Designing a minibinder against a bacterial peroxiredoxin

The binder covers a patch of helix and loops on a bacterial thioredoxin-dependent peroxiredoxin, where proline, valine and phenylalanine side chains lie near a loop carrying arginine and glutamate. All structures and outcomes here are computed from modelled interfaces, not measured.

Target sequence: MTSKLTSGGTLPALTLPLAQGGEITLGKATQPGVWQIVIVYRGLHCPVCNSYLKRLEELREGFAKAGAELVGVSADPLEKAQSMVTNHGLHFPVAYGLSIEQMRELGLYISDPRSAEETDRPFAEPATFAVNADGRLHLIEISNTPFNRADLAELLDTVEWVKENNYPIRGTHL

Starting binder, 66 residues: NARLERIYERFGDRHPRLREMFLEVKEDYLANLEARENGDPDFDEEELISLEFMFEEFEDYLDALQ

Computed backbone of the complex, before any changes:
């Protein structure tokens, strides 16, 4: 079943393994009052994604101070997700192994590798989901290119501002 | 490298964010080539291959802007 994510709705509750061990459920923060910021990235094969996750790590404590947990997620296999973590010293959870069906459930654009040398499987193009403390989608950004993704400093500022000012979820007309 | 110079020139001053993104990728690519040439034990051939594919992404994007 293909679905357009509803602004103010819920993110499909996908439980995925972590490169660091254990599991995480997308759309469910681990503490009351905390947001979950889900960063979908293309994979280890994407240099722009590598730089992006490195910058996300640099802002991780700022997100934590703002009451937002982070999770990176891709279709990569375990070993590539582990490399992403170790290459950049990532301390936020990195989920791996998104299936094509799961990518479709999230409404993601899916690309084929340019060749077997690029990577070994189809992968999601970038996306950002901000799930608020009530479990509702407050921000949805879905891209079909490696070149357009949420500006992380602006995302942090937005989370802080929305929470401080109770800015309403927009885009809710069905 | 003539290919990289052509990509850079195609951005001109009209796409500053993408130009900066391209320069970051180019710098990583050149550093990787230097590491390979010097026999650096930290050289990563898969990273070099990934950077090559990113240049294809830039070229395809620039072609679409025409």
């Amino acid at each position: 079943m293909t679905s357009k994510l509803t602004s103010g709705g819920t993110l499909p509750a996908l439980t995925l393994p972590l490169a660091q061990g254990g599991e995480i459920t997308l759309g469910k923060a681990t503490q009351p009052g905390v947001w979950q910021i889900v960063i979908v990235y293309r994979g280890l094969h994407c240099p722009v994604c590598n730089s992006y996750l490195k910058r996300l790590e640099e802002l991780r404590e700022g997100f934590a101070k703002a009451g937002a947990e982070l999770v990176g997620v891709s279709a990569d296999p375990l070993e590539k997700a582990q490399s992403m973590v170790t290459n950049h010293g990532l301390h936020f959870p990195v989920a791996y192994g998104l299936s094509i069906e799961q990518m479709r459930e999230l409404g993601l654009y899916i690309s084929d590798p340019r060749s077997a040398e690029e990577t070994d499987r189809p992968f999601a193009e970038p996306a950002t989901f901000a799930v608020n403390a009530d479990g509702r989608l407050h921000l949805i950004e879905i891209s079909n290119t490696p070149f357009n993704r949420a500006d992380l400093a602006e995302l942090l500022d937005t989370v802080e501002w929305v929470k401080e000012n109770n800015y309403p979820i927009r885009g809710t007309h069905l | 490298n003539a290919r990289l110079e052509r990509i850079y020139e195609r951005f001109g001053d009209r796409h500053p964010r993408l130009r900066e993104m391209f320069l970051e990728v180019k710098e990583d690519y050149l550093a990787n080539l230097e590491a390979r040439e010097n026999g650096d034990p930290d050289f990563d051939e898969e990273e070099l291959i990934s950077l090559e594919f990113m240049f294809e992404e830039f070229e395809d994007y620039l072609d679409a802007l025409q």

Each round mutates the template, the best design so far. Target residues are labelled as such, and all others are the binder's.

1. What do L18->W, F53->L, E56->D and E57->H do together? L18 touches target F147, F53 lies against target R114, E117 and E118, and both glutamates pair with target R114, E57 also with target R42. Predicted affinity decreases sharply. The variant cannot be placed reliably, perhaps because shortening one acid and removing the other undermines the salt bridges.

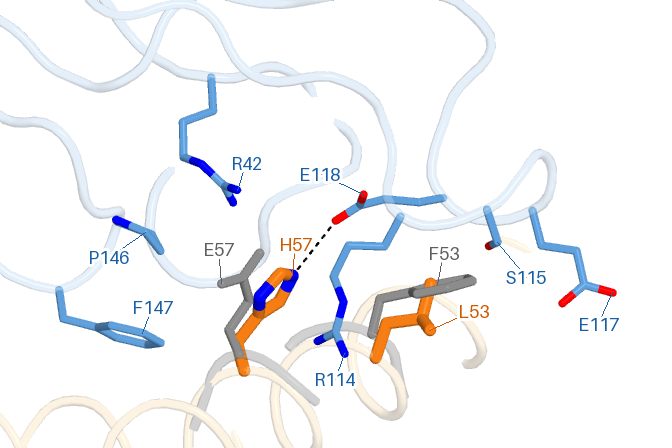
E57->H and F53->L near target R42, R114, E117 and E118, with old side chains gray, new ones orange and target residues blue. These views use one predicted model apiece and draw its polar contacts as dashes; the text goes by what most predictions agree on, which may be fewer bonds.

2. How does F53->L fare when paired with E24->D? F53, on helix 3, rests on the target's charged loop, while E24, on helix 2, grazes target S51. Predicted binding is improved, and this becomes the template. D24 settles against target S51, and L53 keeps target E117 and E118 but leaves target R114. V25 and F58 now reach target P47 and V48, respectively, so the smaller side chains may allow a closer fit.

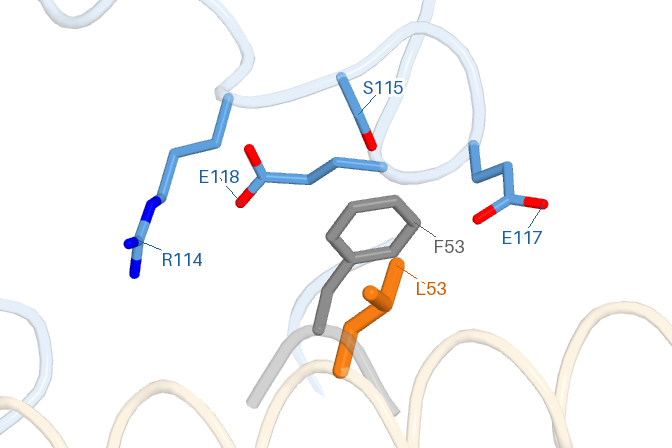
F53->L beside target R114, S115, E117 and E118.

3. What follows from D24->S, E57->K, D60->E and Y61->F? D24 meets target S51, E57 and D60 form salt bridges with target R114, and Y61 touches target F147. The variant is a much poorer predicted binder. No dependable binding position emerges; a lysine facing a positive arginine is a plausible cause.

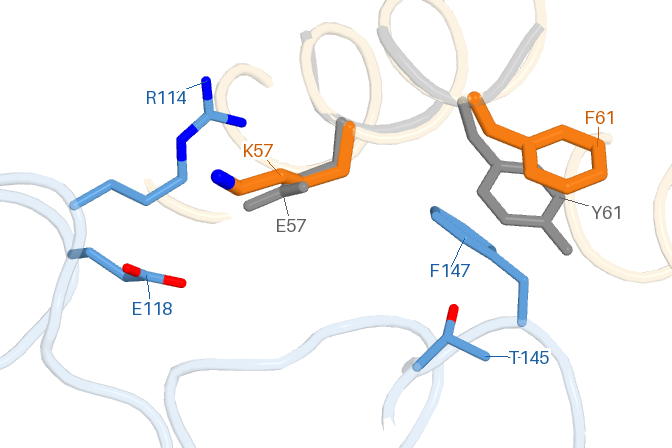
E57->K and Y61->F overlaid on the template's pose, near target R114 and F147.

4. What about R17->L, M54->I, E57->K and Y61->L? R17 contacts target R149 and D151, M54 nestles among target C46, P47, V48 and F147, E57 pairs with target R114, and Y61 leans on target F147. Predicted binding is greatly reduced. The placement is uncertain, but charge reversal is again suspect, and branched isoleucine may fit less well than flexible methionine.

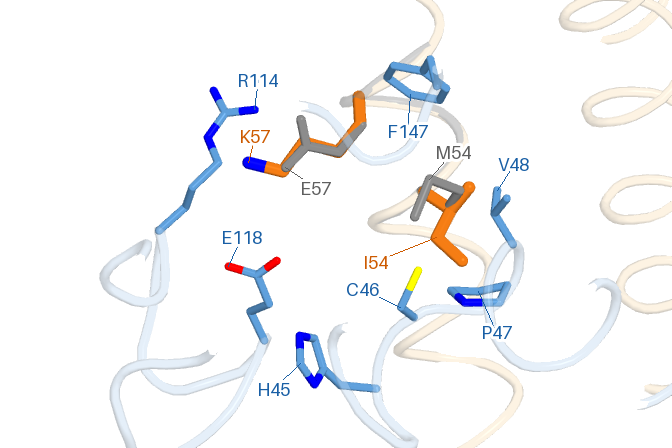
M54->I and E57->K overlaid on the template's pose, near target P47, V48, R114 and F147.

5. What comes of M21->Q, E37->D, E46->Q and S50->N? M21 touches target V48 and F147, S50 touches target P47, and neither glutamate has a steady partner. Predicted affinity increases, and all four mutations are carried forward. Q21 keeps methionine's contacts and hydrogen-bonds to the backbone of target F147, while Q46 and N50 bond to the backbone of target E117 and E118, respectively. Neutral amides probably suit these loops because they can bond to backbone without repelling nearby acids.

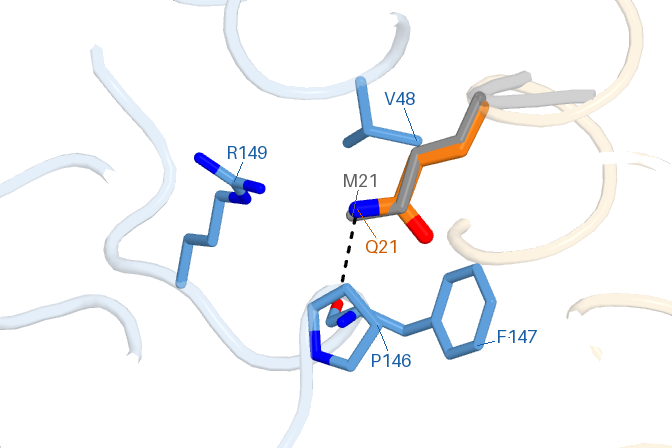
M21->Q beside target V48, P146, F147 and R149.

6. Do E20->R, L30->E, E47->A and L51->Q matter? Of the old residues, only L51 has a steady contact, with target P47. The result is a better predicted binder and the new template. Q51 still touches that proline and N50 now does too, while E57 loses target F147 and Y61 loses target T145. These shifts do not clearly explain the gain.

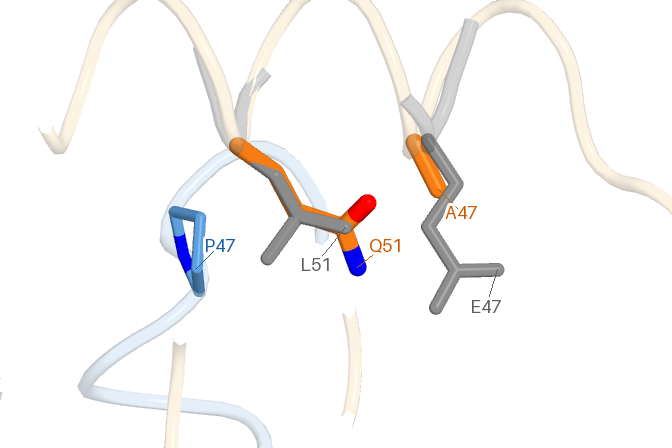
L51->Q and E47->A with target P47.

7. What is the effect of R6->N, Q46->E, A47->K and Q51->P? Q46 bonds to the backbone of target E117 and Q51 rests on target P47; the others have no regular partner. Predicted affinity decreases steeply. E46 loses the bond, K47 brushes target N87, and P51 stays on target P47. Repulsion between acids and a proline straining helix 3 could both contribute.

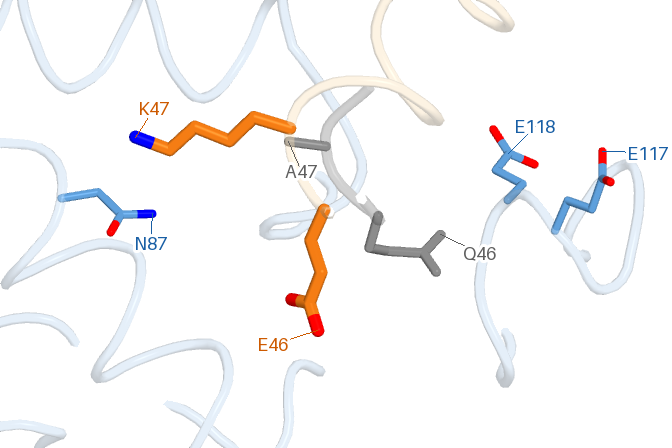
Q46->E and A47->K near target N87, E117 and E118.

8. How do V25->I, N50->V, L53->Y and F58->Y work out? V25 and F58 together cover target P47, V48 and F147, N50 bonds to target E118, and L53 lies along target E117 and E118. Predicted binding is strongly reduced. Y53 gains a hydrogen bond to target S115, but V50 loses asparagine's bond, I25 and Y58 leave target V48, and D28 loses its links to target S51 and K54. Added bulk may displace helix 2.

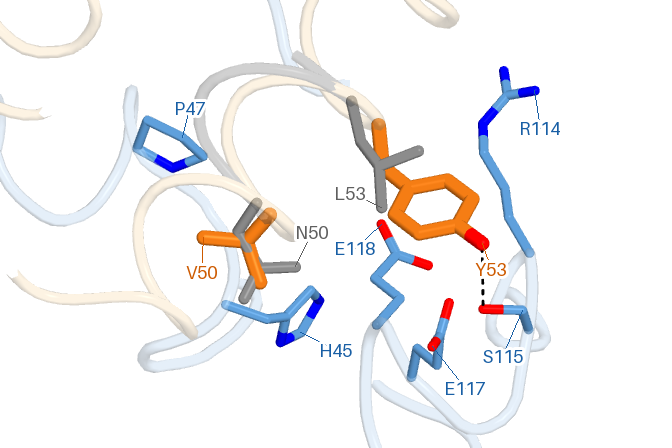
L53->Y and N50->V near target H45, R114, S115 and E118.

9. What happens with N50->S and F58->W? N50 touches target H45 and P47 and bonds to the backbone of target E118, while F58 covers target V48 and F147. This is a far poorer predicted binder. S50 bonds to the backbone of target H45 instead, and although W58 keeps phenylalanine's contacts, Y61 loses target F147. Either the exchanged bond or the larger ring could be responsible.

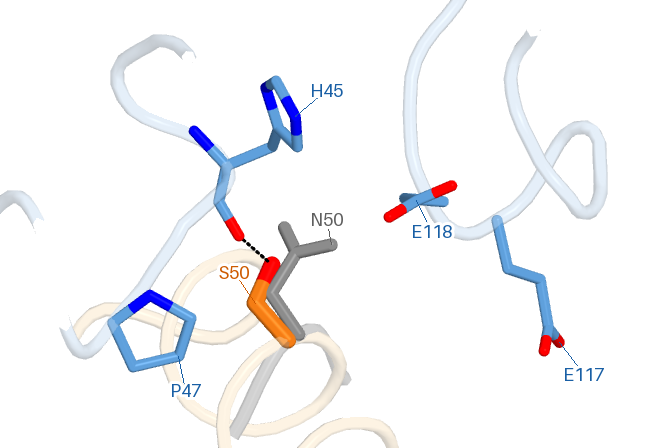
N50->S among target H45, P47, E117 and E118.

10. Where do A2->P, D24->E, A35->L and E45->P lead? Only D24 consistently meets the target, at its S51. Predicted binding is essentially unchanged, and the template stays. E24 makes the same contact, and R17 gains a hydrogen bond to target N148. Either acid seems acceptable at position 24.

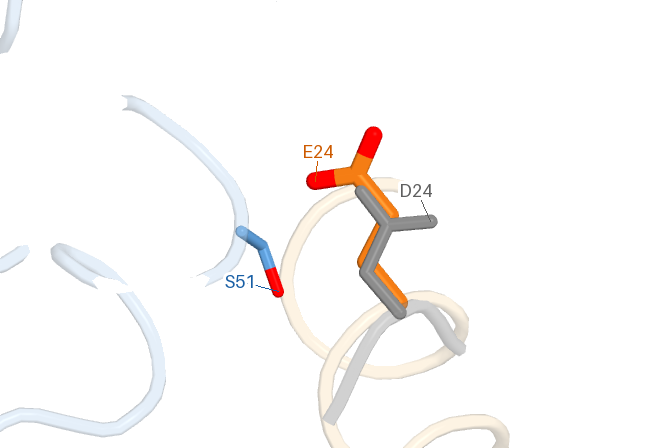
D24->E next to target S51.

11. How does the design respond to R17->E, L53->F, M54->Q and D60->L? R17 bonds to the backbone of target R149, L53 touches target E117 and E118, M54 covers target P47, V48 and F147, and D60 pairs with target R114. There is a large decrease in predicted affinity. E17 sits near the like charge of target D151, L60 cannot form the salt bridge, and both Q54 and Q21 lose target F147. Charge pairing and nonpolar packing probably both suffer.

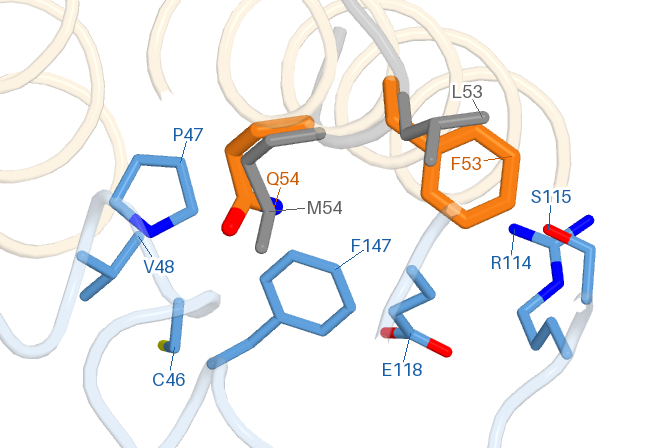
M54->Q and L53->F near target P47, V48, R114, E118 and F147.

12. What if V25->I accompanies N50->S? V25 sits against target P47 and V48, and N50 bonds to target E118. Predicted binding is heavily reduced. I25 keeps valine's contacts, but S50 switches its bond to target H45, Q46 and D28 lose their hydrogen bonds, and F58 leaves target V48. Asparagine may help hold helix 3 against the charged loop, though isoleucine could share the blame.

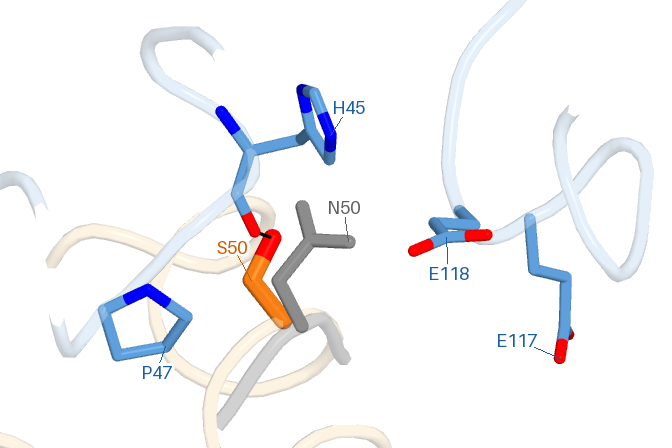
N50->S with target H45, P47, E117 and E118.

13. What results from N1->G, R17->T, N32->Q and Q51->L? R17 bonds to target R149, Q51 touches target P47, and the asparagines lack steady partners. Predicted affinity stays about level, so the template is retained. L51 still meets the proline, T17 has no lasting contact, and D28 loses its salt bridge to target K54. That bridge and the arginine's bond appear dispensable here.

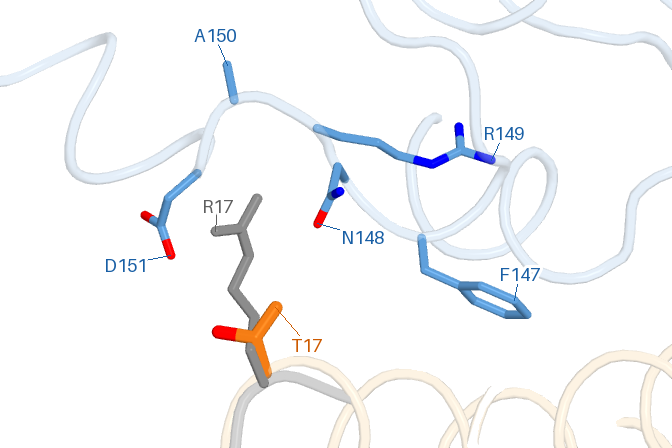
R17->T near target F147, R149 and D151.

14. What do D24->Q, I49->V, L53->P and Y61->F bring? D24 touches target S51, I49 skims target E117, L53 rests on target E117 and E118, and Y61 meets target F147. A much poorer predicted binder results. Its position on the target is unresolved. Proline, which lacks the backbone hydrogen a helix needs, may distort helix 3.

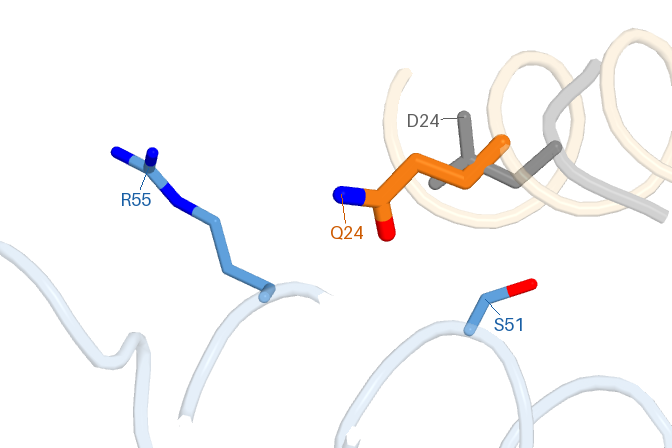
D24->Q near target S51 and R55.

15. How about R17->I, D28->E, Q46->M and E57->D? R17 and Q46 bond to the backbone of target R149 and E117, D28 engages target S51 and K54, and E57 pairs with target R114. Predicted affinity decreases greatly. Both new acids keep their salt bridges, but hydrogen bonds disappear at positions 17, 21, 28, 46 and 50. Preserving charge is apparently not enough.

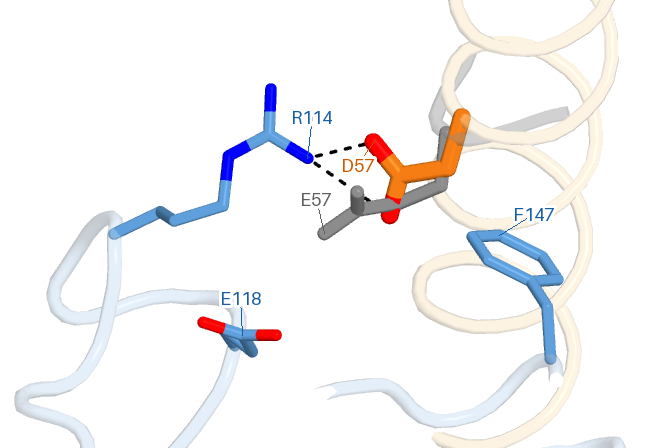
E57->D beside target R114, E118 and F147.

16. What changes with Q46->L, L53->Y, E57->L and F58->V? Q46, L53 and E57 line the target's charged loop, and F58 covers target V48 and F147. Predicted binding is severely reduced. No trustworthy arrangement is found. Leucine side chains offer neither hydrogen bonds nor salt bridges, and valine may be too small to replace the ring.

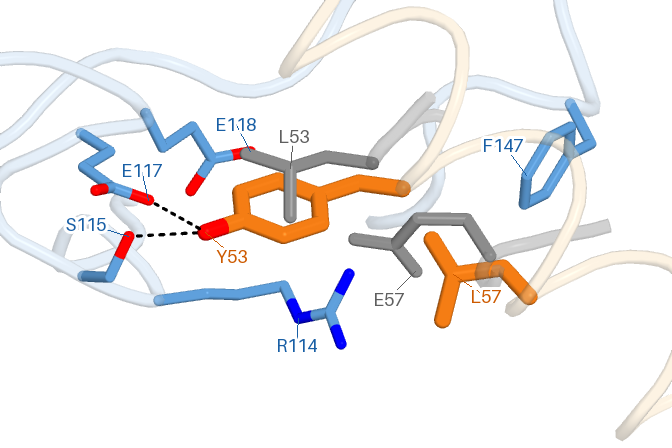
L53->Y and E57->L near target R114, E117, E118 and F147.

17. How do R20->E, A47->E, N50->S and L53->F fare? R20 and A47 have no steady contacts, N50 bonds to target E118, and L53 touches target E117 and E118. They make a far poorer predicted binder. Positions 46 and 50 lose their bonds to the target backbone, and F53 trades target E117 for target R114. A looser hold on this loop is the likely reason, and the added negative charge may also count.

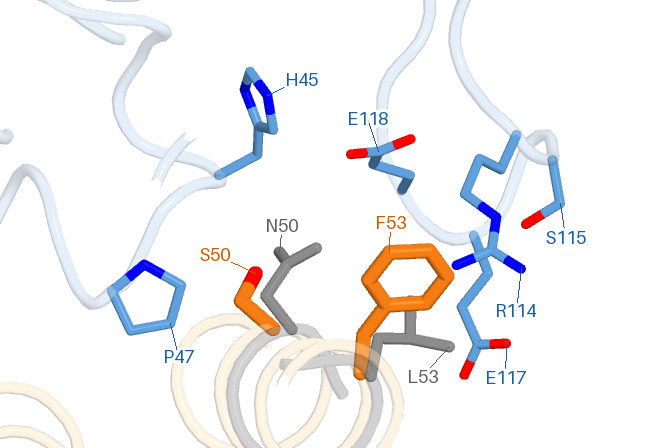
N50->S and L53->F near target H45, P47, R114 and E118.

18. What do R3->Q, Q21->M, Q46->E and Q51->F produce? R3 has no regular partner, Q21 and Q46 bond to the backbone of target F147 and E117, and Q51 touches target P47. Predicted binding is reduced. M21 and F51 still touch target F147 and P47, respectively, but positions 21, 46 and 50 lose their hydrogen bonds, which plausibly explains the decline.

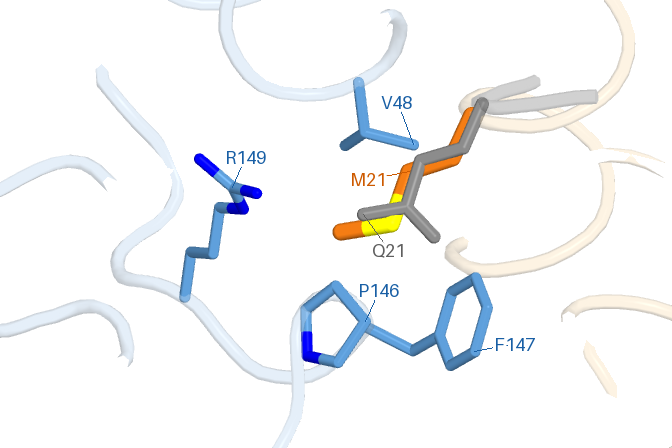
Q21->M beside target V48, P146, F147 and R149.

The best design overall is the template from round 6, a far better predicted binder than the start, with a confidently modelled interface. It carries E24->D and F53->L from round 2; M21->Q, E37->D, E46->Q and S50->N from round 5; and E20->R, L30->E, E47->A and L51->Q from round 6.

Final sequence: NARLERIYERFGDRHPRLRRQFLDVKEDYEANLEARDNGDPDFDEQALINQELMFEEFEDYLDALQ

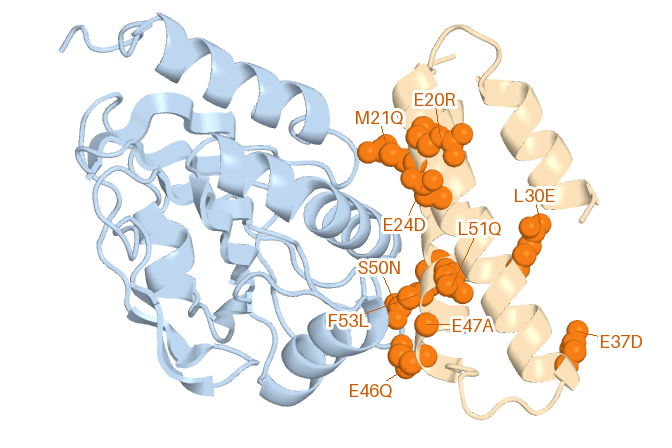
The final complex, with the target pale blue, the binder pale orange and side chains that differ from the start as orange spheres.

What does this target want from a binder? Because the mutations come in groups, each position's role is an inference. The predictions favor nonpolar cover for target P47, V48 and F147, supplied by L18, V25, flexible M54 and the rings of F58 and Y61. Around this they favor neutral amides, Q21, Q46 and N50, that hydrogen-bond to the target's loop backbone. They also favor E57 and D60 facing target R114, a modest leucine at 53, and D28 near target S51 and K54.

Some variation looks tolerable: threonine at 17, glutamate at 24 or leucine at 51. The predictions argue against replacing E57, putting an acid at 46, using serine or valine at 50, exchanging M54 or F58, placing an aromatic ring at 53, or introducing proline where helix 3 lies against the target.